Editing a nanobody against a DUF1918 domain

A tryptophan sits in a loop of the target, with an aspartate just before it and two more aromatic residues close behind. That loop, a short helix and a stretch of neighbouring strands and loops make up the site we examine on a DUF1918 domain-containing protein from Microbacteriaceae. Every structure and binding outcome here is predicted by computer, and none is measured.

The target: MARIHIKRLAELKAGDQLIAVDGQKRHTPLTVQDPLGYIGAGDVQGVRFVPPAGSELDWVFYPGQMDGQDMEVERPE

The starting nanobody: DVQLQASGGGSVQAGGSLRLSCVASQNIYRFNALGWYRQVPGSQRERVALINLDDISYAGSVEGRFTISRDNAKNSIYLQMNNLKPEDSAVYYCRARGFFDYWGQGTQVTVSS

Numbering is sequential along each chain, not by an antibody scheme. Edited residues belong to the nanobody, and the residues they touch belong to the target. Each mutant is built on the baseline, the best design so far, and judged against it.

Do R30Q and F99M together improve recognition? R30, in CDR1, hydrogen-bonds to the backbone of Q65, while F99, in CDR3, lies against L18, A20, V21, R26 and L30. No, predicted recognition worsens. Q30 only grazes Q65, and M99 keeps the backbone bond to R26 but trades A20 for F49, F61 and M66. A flexible chain may fill this hydrophobic patch less well than a ring, though either edit could be responsible.

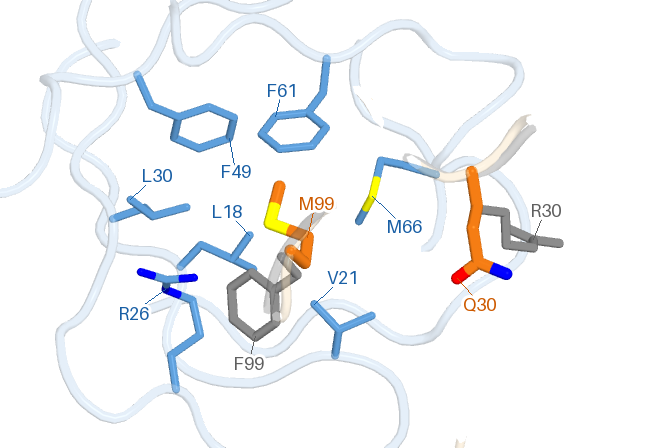
F99M and R30Q near target L18, V21, R26, L30 and F61, with old side chains gray, new ones orange and target residues blue. These views use one predicted model apiece and draw its polar contacts as dashes; the discussion ignores those that don't recur across predictions.

Can a mutant with L53I and F100L out-bind the baseline? L53, in CDR2, rests on D58, V60 and Y62, and F100, in CDR3, on Q24, K25 and R26. Yes, in the prediction it can, and both edits carry forward. I53 gives up D58 and L100 gives up K25, while the nanobody's R30 gains a hydrogen bond to Q69. That bond may help, but the contacts do not clearly explain the gain.

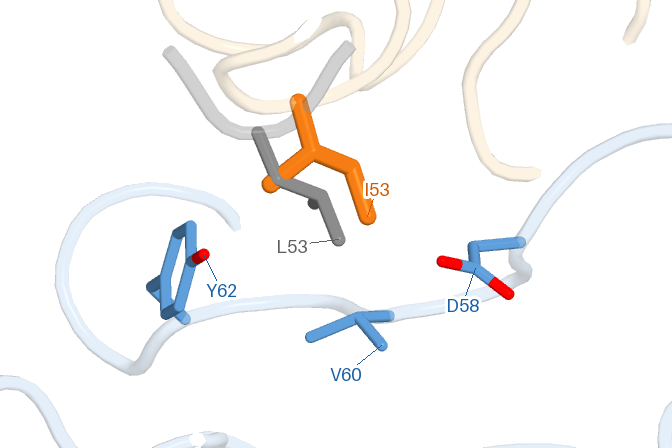
L53I beside target D58, V60 and Y62.

Is F31Q positive, negative or null for affinity? F31, in CDR1, only brushes Q65. Negative, the prediction says. Q31 touches just as lightly, but the nanobody's Y29 loses its hold on G64 and Q65. The ring at 31 probably supports the shape of CDR1.

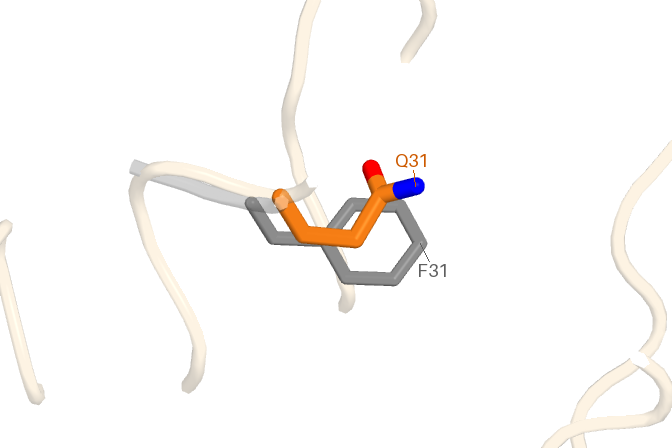
F31Q, with no target residue near enough to draw.

Does the nanobody bind better with I53N and D55K? I53 leans on V60 and Y62, and D55, also in CDR2, has no lasting contact. Yes, predicted binding is better, and both edits join the baseline. N53 stays against Y62 and hydrogen-bonds to Q65 and the V60 backbone, which suits a small amide. K55 has no stable partner in this model, though a positive charge may be welcome near the acidic E56 and D58. We cannot divide the credit.

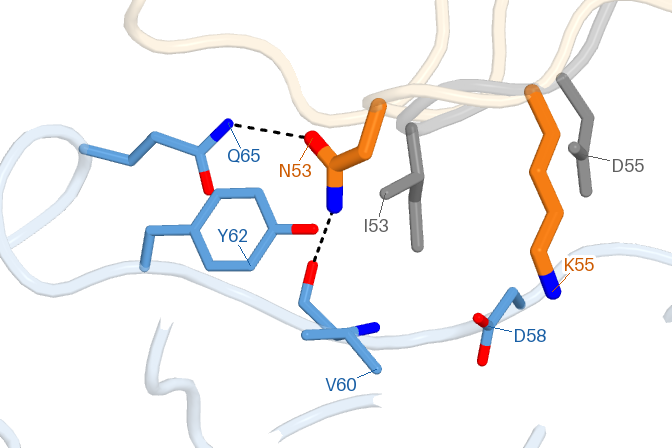
I53N and D55K with target D58, V60, Y62 and Q65.

Is recognition improved by F31Y and N53R? F31 skims Q65, and N53 holds its bonds to V60 and Q65. No, computed recognition declines. Y31 still only skims Q65. R53 makes a salt bridge with D58 and a hydrogen bond to Y62, but it loses both asparagine bonds and approaches the target's R48. Those costs may outweigh the bridge, and the added hydroxyl at 31 could also matter.

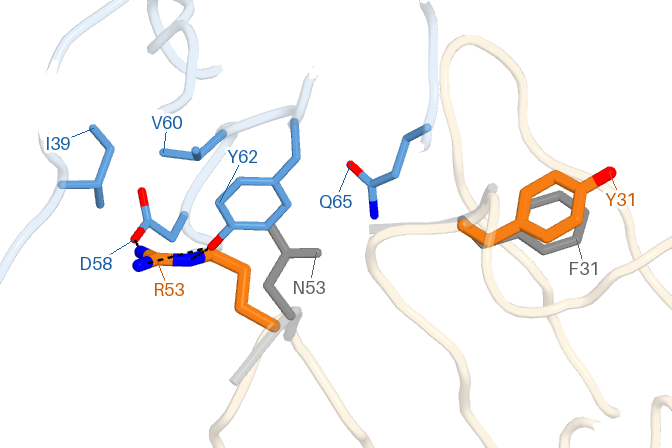
N53R and F31Y with target I39, D58, V60, Y62 and Q65.

Can N32L with N53T beat the baseline? N32, in CDR1, touches F61 and, like N53, bonds to the V60 backbone. No, the prediction is a tie, so the baseline stays. Both bonds to V60 vanish, and the nanobody's R97 lets go of D58 and W59. However, L32 spreads over L57, W59 and F61, and the nanobody's A33 and N52 reach L57. Hydrophobic contact may be paying for the lost hydrogen bonds.

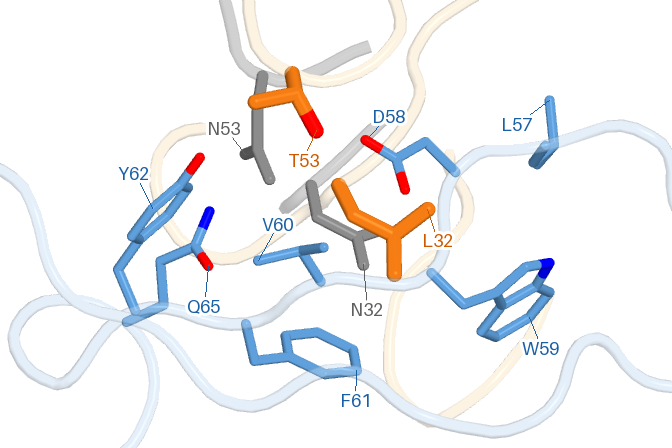
N32L and N53T along target L57 to Y62, with Q65.

How does R30S rate for affinity: positive, negative or null? R30 currently lies against Q69. Null, most likely, by the prediction, and the edit is not kept. S30 makes only glancing contact with F61 and Q65, so the long arginine seems to contribute little.

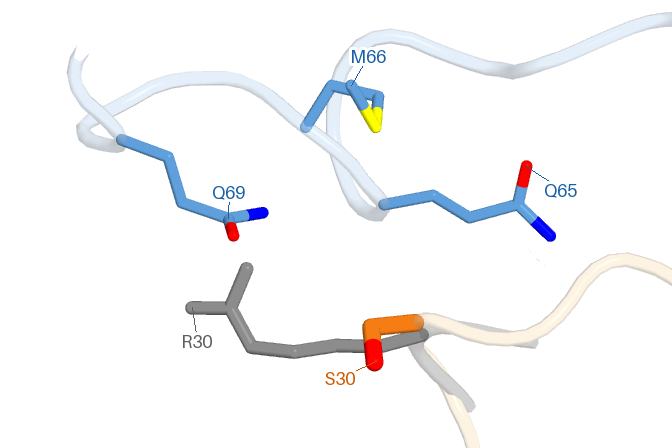
R30S near target Q65, M66 and Q69.

Is binding better with L50I and F99I? L50, in CDR2, touches L57, and F99 covers L18 through V21, R26 and L30. No, predicted binding is far worse. I50 still meets L57, but I99 loses I19, A20 and L30 while picking up F61 and M66. As with methionine, the likely trouble is a poor substitute for the ring, although branching at 50 could contribute.

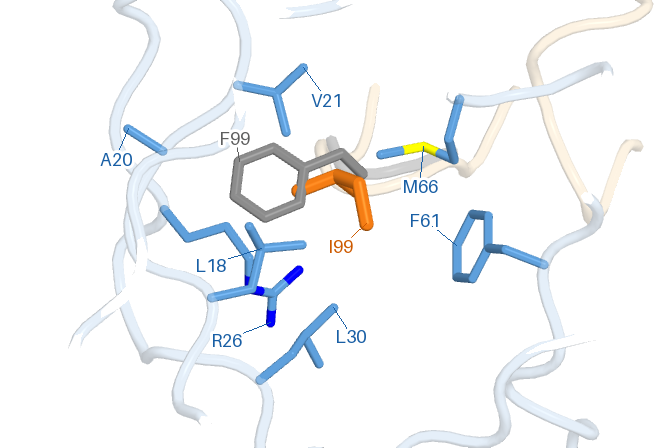
F99I among target L18, A20, V21, R26, L30, F61 and M66.

Do D54L and G98N sharpen recognition? D54, in CDR2, is in faint contact with Y62, and G98, in CDR3, with W59 and F61. No, the modelled recognition is poorer. Neither new residue gains a partner, and the nanobody's Y29 loses Q65. Perhaps a side chain at 98 disturbs the way the loops sit together.

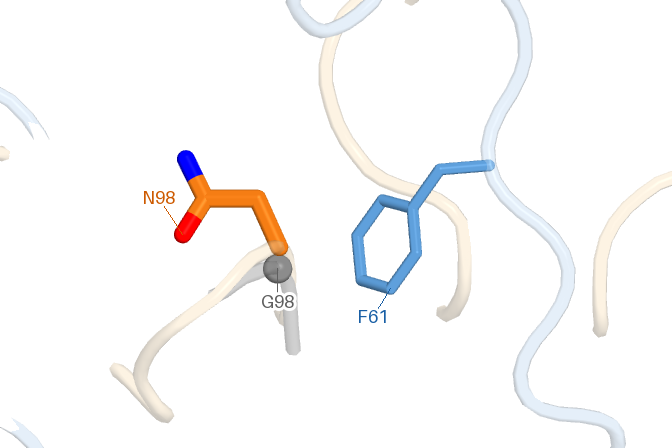
G98N beside target F61.

Can R30Y plus G98R outdo the baseline? R30 rests on Q69, and G98 hardly reaches W59 and F61. No, it is predicted to fall far short. Y30 settles on Q65 and R98 bonds to its backbone, yet the nanobody's Y29 again loses that residue. The newcomers may simply displace an existing contact.

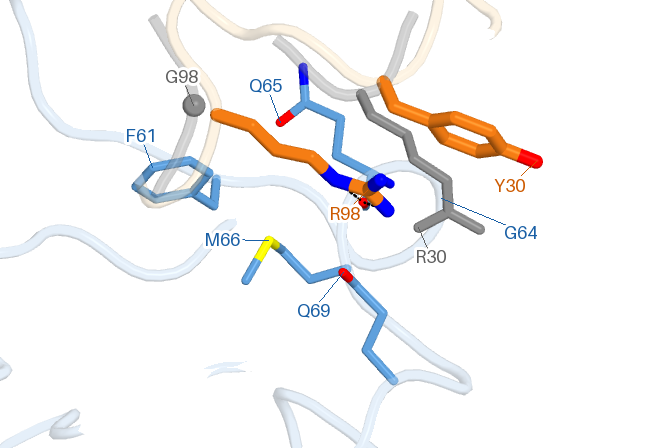
R30Y and G98R with target F61, G64, Q65, M66 and Q69.

Are Y29F and N53G positive, negative or null for affinity? Y29, in CDR1, lies over G64 and Q65, and N53 links V60, Y62 and Q65. Strongly negative, as computed. F29 retains G64 and its backbone bond to Q65 but no longer packs against Q65, while G53 holds nothing. Loosening two grips on the same helix residue is a plausible cause.

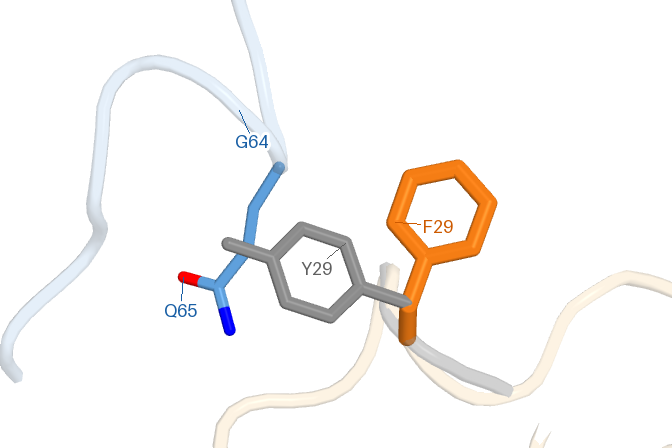
Y29F with target G64 and Q65.

Does the nanobody bind better with N53Y and G98Y? N53 bonds to V60 and Q65, while G98 sits lightly by W59 and F61. No, binding is predicted to be much worse. Y53 loses Q65 but keeps the V60 bond and covers D58 and Y62. Y98 meets F61 and M66 and bonds to Q65 and Q69. These plentiful contacts do not explain the loss, though two added rings may strain the fit.

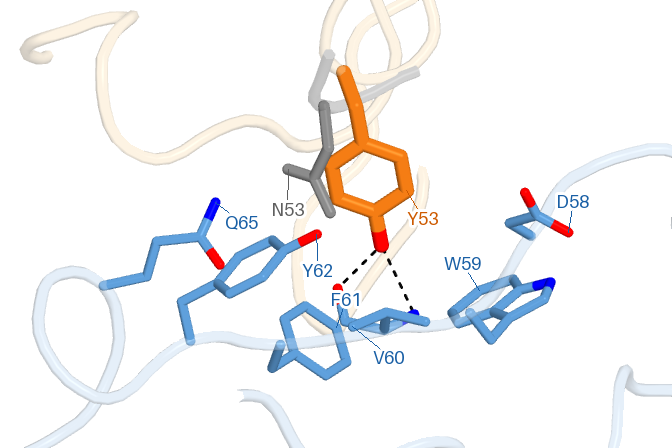
N53Y with target D58 to Y62 and Q65.

Does L50A confer improved recognition? L50 presses against L57. Yes, predicted recognition improves, and the edit enters the baseline. A50 scarcely reaches L57 and the nanobody's R97 leaves it, but the framework's R47 and CDR2's N52 now close against it. The smaller side chain probably lets this target loop settle more comfortably.

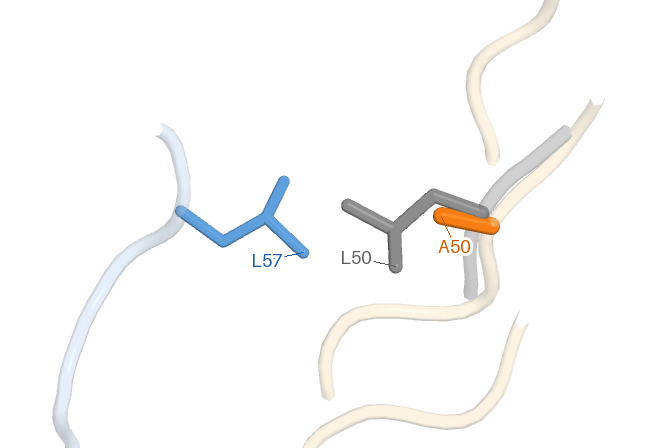
L50A beside target L57.

Can R97K with G98A out-bind this baseline? R97, in CDR3, lies along W59 and bonds to the D58 backbone, and G98 just brushes W59 and F61. No, in the model it trails by a wide margin. K97 touches L57 and W59 but loses the bond, and A98 adds nothing. A salt bridge that the baseline now shows between the nanobody's K55 and the target's D58 also disappears. Charge alone may not replace arginine's geometry, though every mutant lacking G98 also fares worse.

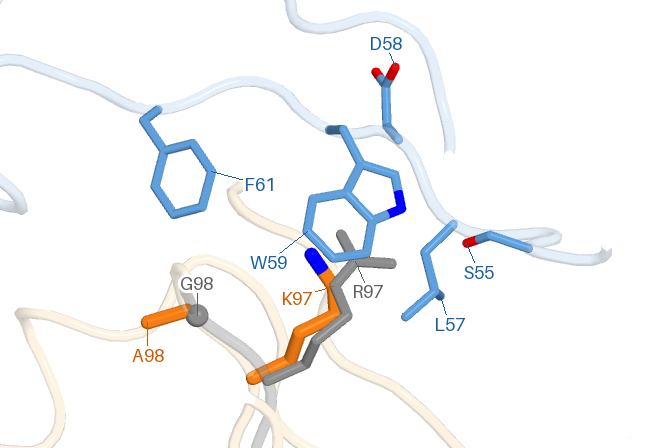
R97K and G98A with target S55, L57, D58, W59 and F61.

Are R30I and R97L positive, negative or null for affinity? R30 is hydrogen-bonded to Q69, and R97 holds D58 and W59. Strongly negative, the prediction indicates. I30 only grazes Q65, L97 keeps just W59, and the nanobody's R47 loses its salt bridge to E56. Since serine is tolerated at 30, suspicion falls on 97, where leucine offers no side-chain hydrogen bond.

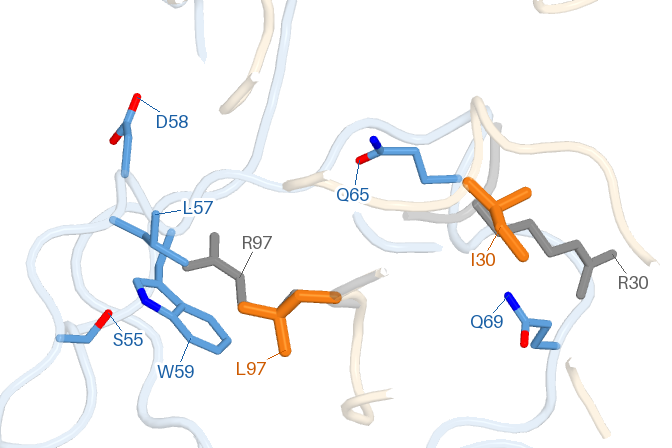
R97L and R30I with target L57, D58, W59, Q65 and Q69.

Is binding better with N52D and N53D? N52 touches L57 and bonds to the D58 backbone, and N53 bonds to V60 and Q65. No, computed binding is far worse. All these bonds vanish, as does the one from the nanobody's R97 to D58. Aspartate cannot donate hydrogen bonds as asparagine does, and the target's E56 and D58 probably repel the added negative charges.

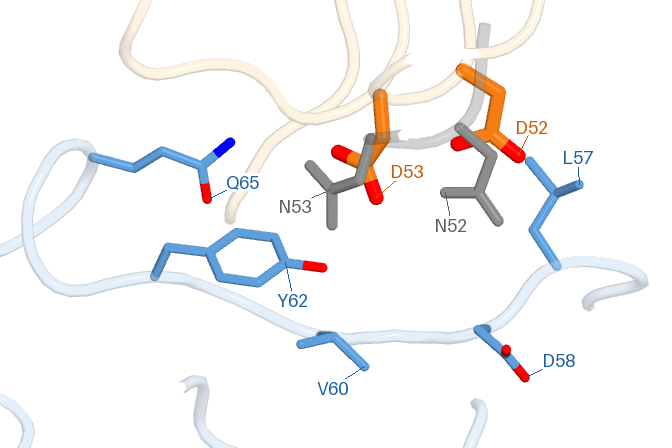
N53D and N52D with target L57, D58, V60, Y62 and Q65.

The best design overall carries L50A, L53N, D55K and F100L. It is predicted to bind far better than the start, with a confidently modelled interface.

Its sequence: DVQLQASGGGSVQAGGSLRLSCVASQNIYRFNALGWYRQVPGSQRERVAAINNDKISYAGSVEGRFTISRDNAKNSIYLQMNNLKPEDSAVYYCRARGFLDYWGQGTQVTVSS

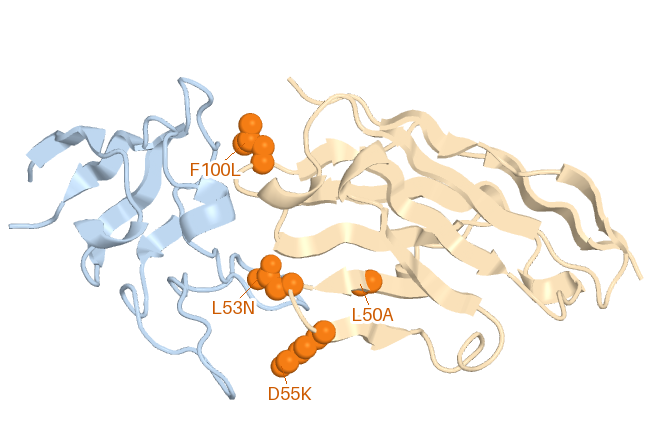
The final complex, with the target pale blue, the nanobody pale orange and side chains that differ from the start as orange spheres.

So what does this target want? The predictions favor hydrogen-bond donors along the backbone of its D58 and V60, supplied by the nanobody's N32, N52, N53 and R97, although hydrophobic contact from position 32 may substitute for some of these bonds. They favor positive residues at 47 and 55 facing E56 and D58, and a small residue at 50 beside L57. They also favor F99 on the hydrophobic patch around L18, V21 and L30, with leucine sufficient at 100, and Y29 on the helix at G64 and Q65, apparently supported by F31. Position 30 can do without its arginine.

The predictions argue against acids at 52 and 53, any side chain at 98, and giving up the arginine at 97 or the rings at 31 and 99. Most of these warnings come from paired edits, so they remain inferences about the individual positions.